Side-chain replacements in a minibinder against a thioesterase domain

The target is a thioesterase domain-containing protein from Actinomycetota: MTDMVTSGLDATLGFDYSTISGDGSVASFEAGAVHHQPYGIVHGGTYCALVESLASVSAAKWLQDKGLPASVVGVNNSTDFLKAVRSGRVTGRAVPIHRGRSQQLWQVDITDADDRLVAQGRVRLQNLDNRPS

The starting design is a 73-residue helical minibinder: SYFDMTREEALARFREKIAEAVAKGDDELLDVVFYDMLDVFGDDEGIELFLRFLEDLGNDDAAARYRAEAARR

Modelled complex:
Amino acid sequence: MTDMVTSGLDATLGFDYSTISGDGSVASFEAGAVHHQPYGIVHGGTYCALVESLASVSAAKWLQDKGLPASVVGVNNSTDFLKAVRSGRVTGRAVPIHRGRSQQLWQVDITDADDRLVAQGRVRLQNLDNRPS
Amino acid sequence: SYFDMTREEALARFREKIAEAVAKGDDELLDVVFYDMLDVFGDDEGIELFLRFLEDLGNDDAAARYRAEAARR
Repeated sequence: MTDMVTSGLDATLGFDYSTISGDGSVASFEAGAVHHQPYGIVHGGTYCALVESLASVSAAKWLQDKGLPASVVGVNNSTDFLKAVRSGRVTGRAVPIHRGRSQQLWQVDITDADDRLVAQGRVRLQNLDNRPS
Repeated sequence: SYFDMTREEALARFREKIAEAVAKGDDELLDVVFYDMLDVFGDDEGIELFLRFLEDLGNDDAAARYRAEAARR
């Protein structure tokens, strides 16, 4: 779990996990230059990355809690961008829609520092190698 | 865990999820449940059960779409 969020794109974008849970993880970042598109608001791709991270971590944690291999791959990410953000802490919260034997579906709500909804996404994930041996 | 369900319990749960997805117009949830049923029951039986549940709900448009998708497998 921890190595999923301490390297790669998540680390580069500064995603800080406050909760890692199979019932819904919470992560945030401080919006700054690395997150911006050319006009100084948070790039839509940053929201996509946070949505993907939260869904994948939460889905993997749920499998781990069931005693299964904590291995998932995203197969679709659909994220709506609702409100511009320039700076401040941005927080995402994952909520499960379907935690299945083969696939999972998660929603992620992203809020700004004033708790306004700024983005919302859904990720469909494929569980990998869920059979004994 | 859902791995401990009886066949009857699994069928009831899948029927409820399909009904939920149909009621909400949630095609993505339908897709996830479809693949889950294929995993639990195998391709042939899973497809047959999924299509039957859609037809029982009167959603012939979704049933036709999934029948076409299943034929491409």

The site centers on the target's Gly100–Arg101–Ser102 loop and the strands flanking it, which carry Ile97, His98, Gln103 and Leu105. Target Arg122 and Arg124 add positive charge on another strand, while Trp62, Lys66 and Leu68 lie near the binder's N-terminal loop. The binder lays its acidic second helix across this surface, with Leu29 and Val32 providing nonpolar contact. Every statement about binding here rests on a prediction, and the structures too are computed rather than measured. Each candidate is built on the best design so far, called the parent.

The first candidate, Phe3Met + Tyr35Gln, is predicted to be neutral. In the binder's N-terminal loop, Phe3 rests against target Leu68 and Arg101, and methionine keeps only the leucine. On helix 2, Gln35 gives up the tyrosine's packing against target Gln103 and just grazes Ser102. Neither ring seems essential in this setting, and the parent stays.

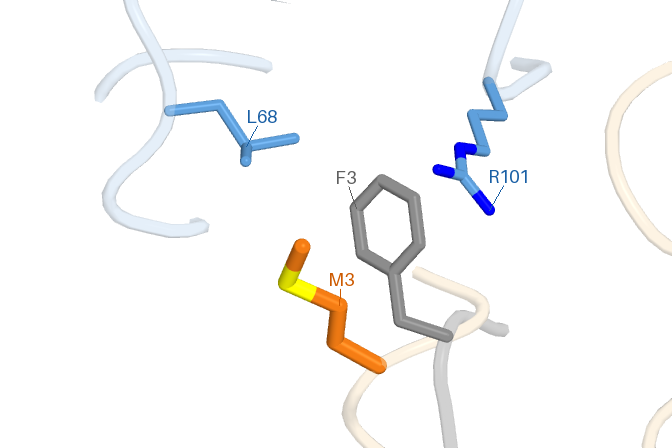
Phe3Met beside target Leu68 and Arg101, with the old side chain gray, the new one orange and target residues blue. Only one of the repeated predictions is pictured each time, with dashes for its possible hydrogen bonds; the text goes by what most predictions agree on, which may be fewer bonds.

Tyr2Pro + Phe3Tyr also leaves predicted binding about where it was. Proline covers the same target residues as Tyr2, namely Trp62, Gly100 and Arg101. Tyr3 adds packing against target Trp62 and hydrogen bonds to Asn130 and the Arg101 backbone, while binder Val40 takes over from Asp39 in leaning on that arginine. The added contacts bring no clear gain, and neither replacement is kept.

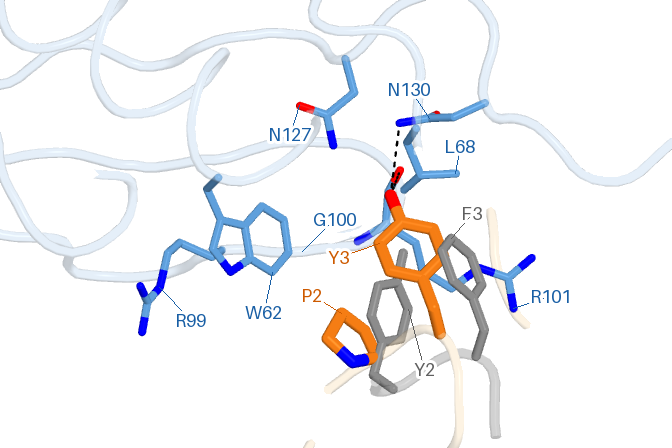
Tyr2Pro + Phe3Tyr among target residues including Trp62, Leu68, Arg101 and Asn130.

Lys17Ser + Asp39Trp comes out level with the parent by the score. On helix 1, the short serine loses the lysine's hydrogen bond to the target Ile97 backbone. On helix 2, Trp39 trades salt bridges with target Arg101 and Arg131 for broader packing that extends to Asn130, Arg131 and Pro132. The new surface may offset the lost polar contacts, but the parent is retained.

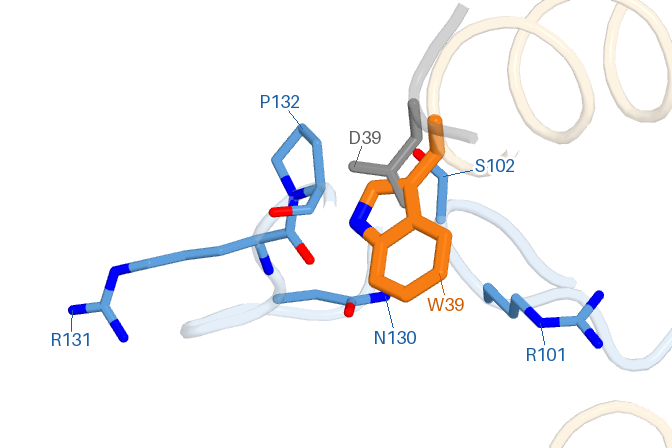
Asp39Trp with target Arg101, Ser102, Asn130, Arg131 and Pro132.

Asp26Glu + Leu29Lys is predicted to destabilize the complex. In the parent, loop residue Asp26 pairs with target Arg122, and Leu29 sits against target His98 and Leu105. The candidate cannot be placed reliably, so its contacts are unknown. Plausibly, a lysine is unwelcome at a nonpolar contact on an already basic surface.

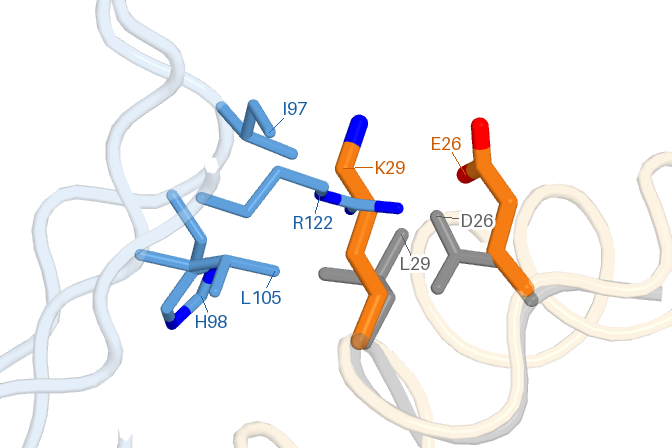
Asp26Glu + Leu29Lys laid onto the parent's pose, near target Ile97, His98, Leu105 and Arg122.

Ser1Glu + Val32Gln is computed to be unfavorable. The parent's Ser1 only brushes target Lys66, whereas Val32 nestles among target His98, Gln103 and Arg124. No dependable arrangement emerges for the candidate. I suspect the longer, polar glutamine in the middle of the interface, though the two replacements are not separated.

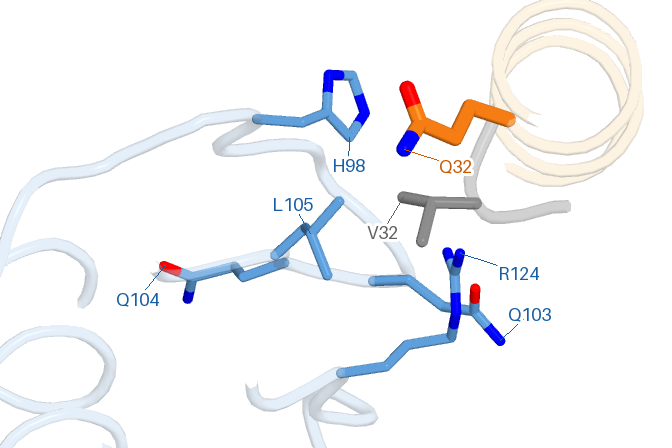
Val32Gln with target His98, Gln103, Gln104, Leu105 and Arg124.

With Asp31Ile + Asp39Val, binding is predicted to weaken. Both helix 2 aspartates form salt bridges in the parent, Asp31 with target Arg124 and Asp39 with target Arg101 and Arg131. The candidate's placement is uncertain, but branched hydrocarbons cannot supply those pairings. Since tryptophan was tolerated at 39, loss of that charge alone is an unlikely explanation.

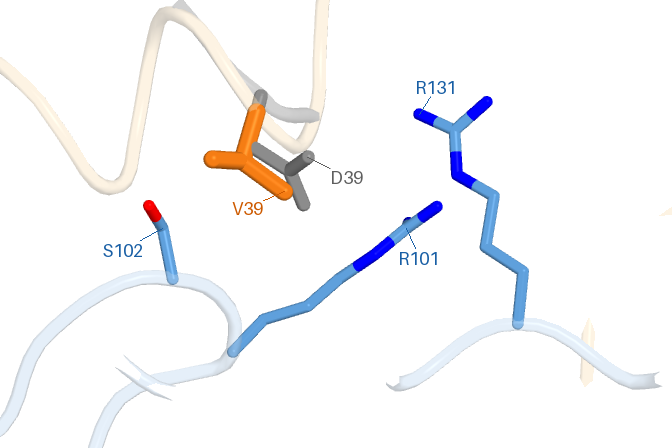
Asp39Val superposed on the parent's pose, beside target Arg101, Ser102 and Arg131.

Glu28Lys + Leu29His is inferior by the score. The parent's Glu28 lies against target Leu105 and pairs with Arg122, so lysine would bring like charges together. Histidine also makes the neighboring contact with target His98 and Leu105 more polar. Either could matter, and there is no trustworthy model of the bound candidate to decide between them.

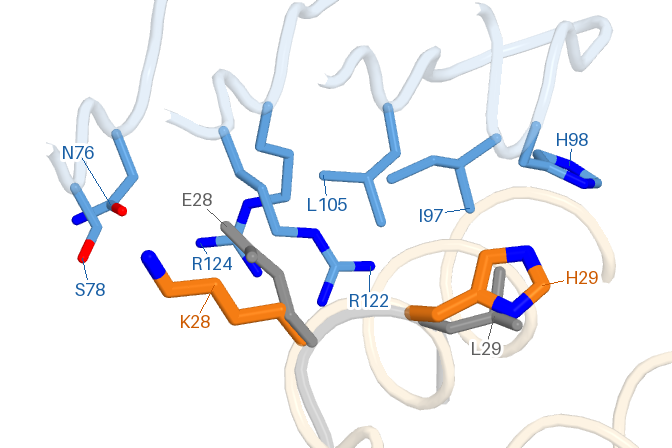
Glu28Lys + Leu29His laid onto the parent's pose, with target residues including His98, Leu105, Arg122 and Arg124.

Val22Glu + Val32Ala + Asp36Phe is predicted to be deleterious. Val22, on helix 1, has no lasting contact with the target. Asp36, however, hydrogen-bonds to target His98 and to the backbone of Arg101 and Ser102, a natural role for a carboxylate facing a loop. Phenylalanine cannot do this, and alanine would fill less of the space at 32. Both losses are inferred, since the candidate has no well-defined binding mode.

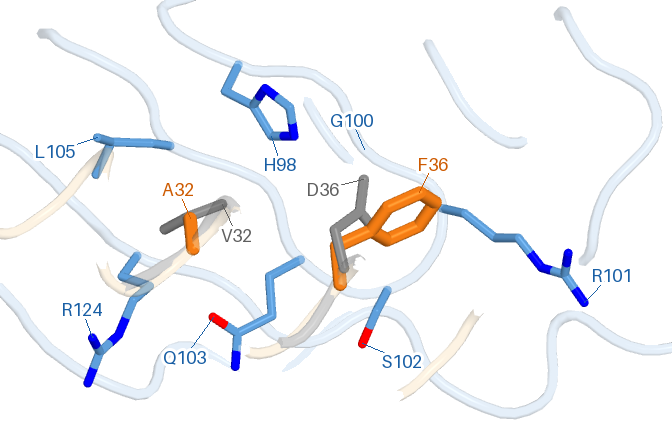
Val32Ala + Asp36Phe overlaid on the parent's pose, near target His98, the Gly100–Ser102 loop and Arg124.

The prediction for Lys17Thr + Asp26Asn + Val33Arg is a less stable complex. It removes the lysine that bonds to the target Ile97 backbone and the charge that pairs with target Arg122. It also puts a bulky cation where Val33 just reaches target His98. The pose is unresolved, but I would look first at 26 and 33, because serine was tolerated at 17.

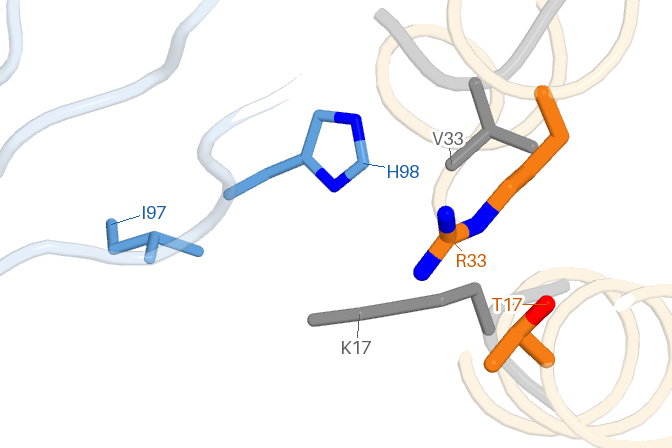
Lys17Thr + Val33Arg beside target Ile97 and His98.

Leu29Tyr + Asp36Arg is computed to be unfavorable. Arginine would replace the carboxylate that holds the target loop with a long cation close to target Arg101, and tyrosine needs more room than leucine against His98 and Leu105. Repulsion and crowding are reasonable guesses, as the candidate finds no convincing position.

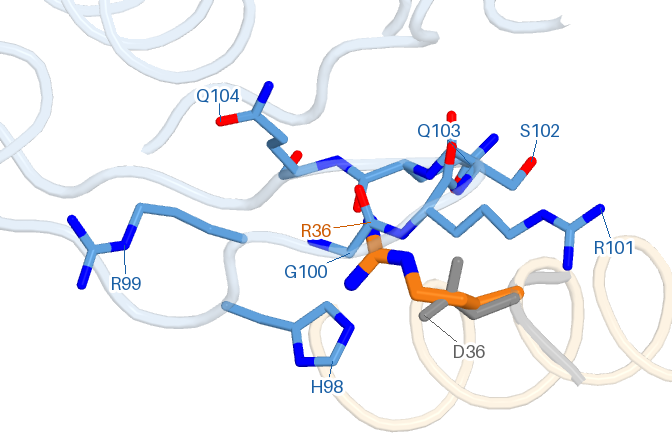
Asp36Arg placed on the parent's pose, along target His98 through Gln104.

Ser1Tyr + Phe3Gln + Asp36Gly is predicted to weaken binding. Ser1 has little contact to lose, but the ring against target Leu68 and Arg101 disappears, as does the side chain that bonds to His98 and the loop backbone. Again the bound geometry is uncertain. Large, cationic and minimal residues at 36 have now all fared poorly, which points to the aspartate, although it was never replaced alone.

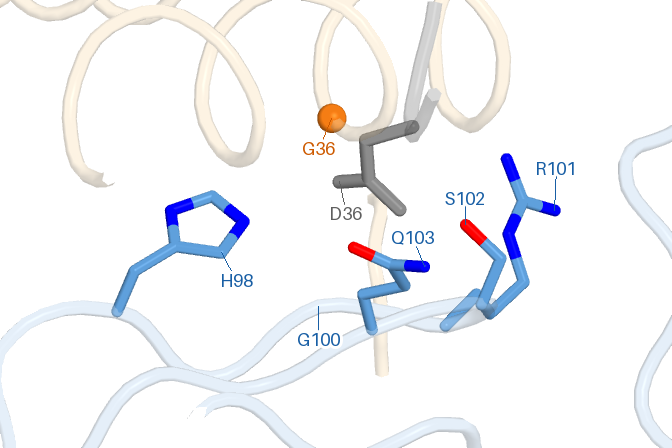
Asp36Gly with target His98, Gly100, Arg101, Ser102 and Gln103.

Tyr2Leu + Lys17Glu + Asp61Glu is predicted to be neutral. Leu2 moves to target Leu68, leaving the tyrosine's contacts with Trp62, Gly100 and Arg101. Glu17 hydrogen-bonds to target His98 in place of the Ile97 backbone, and binder position 61, on helix 4, makes no steady contact either way. Positions 2 and 17 appear able to find alternative partners. The starting design remains the parent.

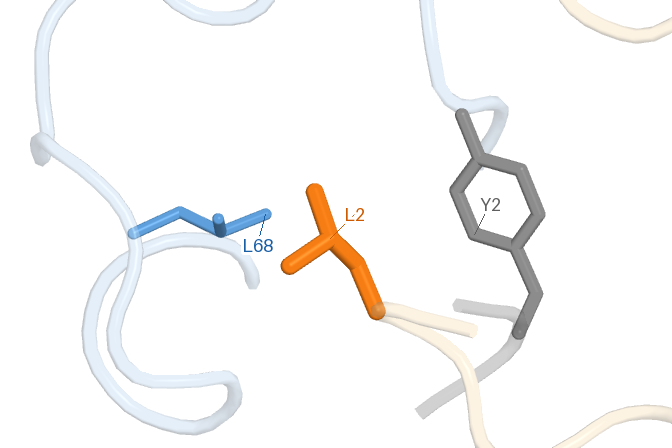
Tyr2Leu beside target Leu68, with the old binder laid onto the new pose.

Arg13Phe + Glu28Asp + Asp31Glu is predicted to stabilize the complex and becomes the parent. On helix 1, Phe13 packs against target His98, where arginine had no persistent contact. Asp28 retains target Leu105 and the Arg122 salt bridge, while Glu31 lies against Arg124 without the former salt bridge. Binder Val32 picks up the Leu105 contact that Leu29 drops, and Lys17 loses its backbone hydrogen bond. Adding a ring while removing a positive charge may well suit this basic site, but the credit belongs to the set.

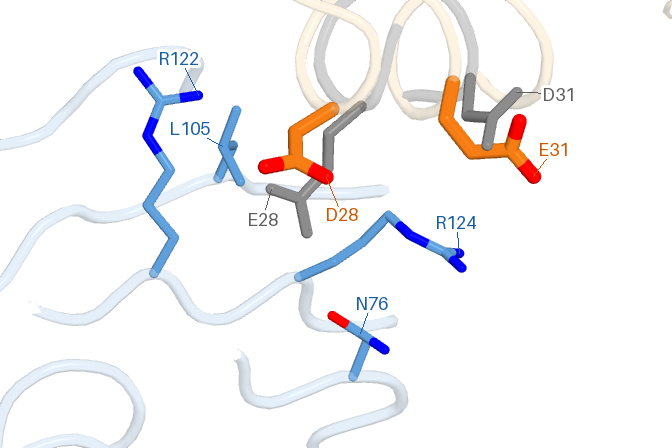
Glu28Asp + Asp31Glu with target Asn76, Leu105, Arg122 and Arg124.

Lys17Arg + Tyr35Glu is superior by the score, and both replacements are carried forward. Lys17 by now only skims target Ile97 and His98, whereas arginine, with its longer reach and forked end, hydrogen-bonds to both the Ile97 backbone and His98. Glu35 keeps the tyrosine's packing against target Gln103. Its charge may complement the surrounding arginines, although no salt bridge appears.

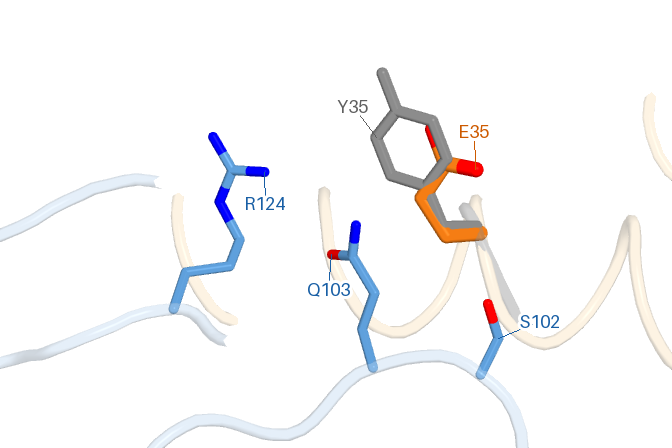
Tyr35Glu beside target Ser102, Gln103 and Arg124.

Phe3Val + Asp39Ser is predicted to be deleterious and is not kept. In this parent, Phe3 spreads across target Trp62, Lys66, Leu68, Gly100 and Arg101, and valine holds on to none of them. Ser39 makes only glancing contact where aspartate had a salt bridge and a backbone hydrogen bond with target Arg101, plus packing against Ser102. Larger residues were tolerated earlier at both positions, so insufficient reach is a plausible reading.

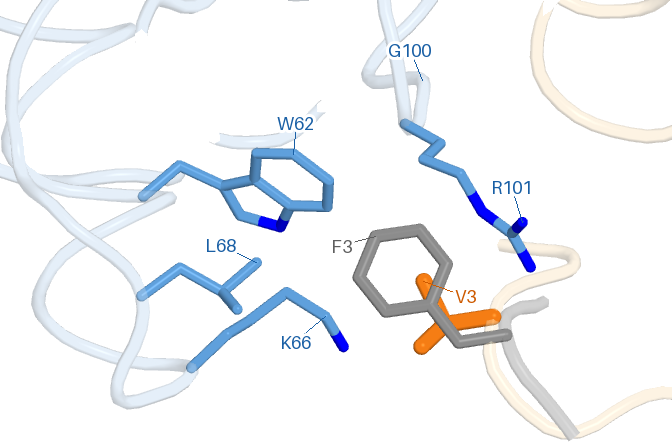
Phe3Val with target Trp62, Lys66, Leu68, Gly100 and Arg101.

Tyr2Ile + Ala10Tyr is computed to be favorable, giving a new parent. Ile2 keeps contact with target Arg101 and exchanges Gly100 for Trp62, a good partner for an aliphatic side chain. From helix 1, Tyr10 reaches out to hydrogen-bond with target Arg101, where alanine made no steady contact, and binder Val40 also settles against that arginine. Enclosing Arg101 more fully may explain the pair's advantage.

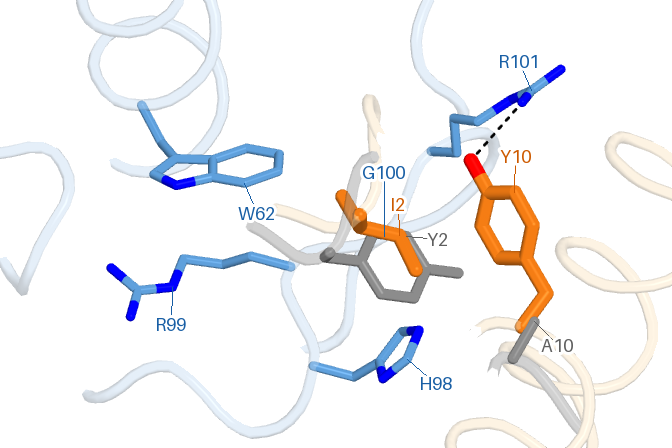
Tyr2Ile + Ala10Tyr with target Trp62 and His98 through Arg101.

Ser1Asp + Phe14Tyr + Asp43Glu is predicted to strengthen binding, and all three replacements are kept. Asp1 forms a salt bridge with target Lys66, where the parent's serine had no stable partner. Binder positions 14, on helix 1, and 43, on helix 3, have no consistent target contact before or after. The salt bridge is the visible explanation, though indirect effects of the other two cannot be excluded.

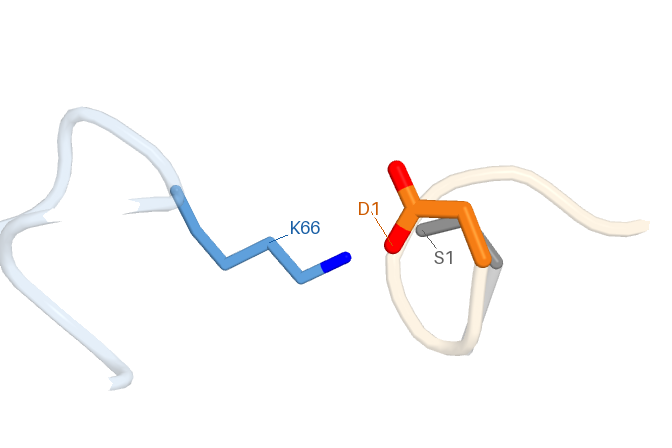
Ser1Asp beside target Lys66.

That candidate is the best of the run, far superior to the start by the score and with a confidently predicted interface. It carries Ser1Asp + Tyr2Ile + Ala10Tyr + Arg13Phe + Phe14Tyr + Lys17Arg + Glu28Asp + Asp31Glu + Tyr35Glu + Asp43Glu.

Its sequence is: DIFDMTREEYLAFYRERIAEAVAKGDDDLLEVVFEDMLDVFGEDEGIELFLRFLEDLGNDDAAARYRAEAARR

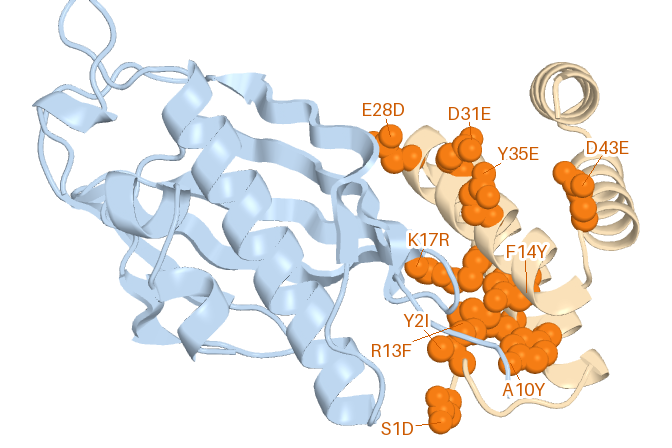
The final complex, with the target pale blue, the binder pale orange and side chains that differ from the start as orange spheres.

For this target, the predictions favor an acidic helix with a compact nonpolar center. Binder Asp36 holds target His98 and the Arg101–Gln103 backbone, Leu29 and Val32 pack around His98, and Asp26 and Asp28 pair with Arg122. Binder Asp39 pairs with target Arg101, while glutamates at 31 and 35 lie against Arg124 and Gln103. From helix 1, the favored combinations offer a tyrosine at 10 to target Arg101, an aromatic ring at 13 to His98, and an arginine at 17 to His98 and the Ile97 backbone. At the binder's N-terminus, they place an acid at 1 by target Lys66, a hydrophobic residue at 2 and a large one at 3 over the Trp62 and Leu68 patch.

The predictions disfavor designs that replace Asp36, put polar or differently sized residues at 29 or 32, bring positive charge onto the contact face of helix 2, or combine small uncharged residues at 39 with other lost contacts. Because every candidate changed several residues together, these preferences are firmer for the combinations than for any single replacement.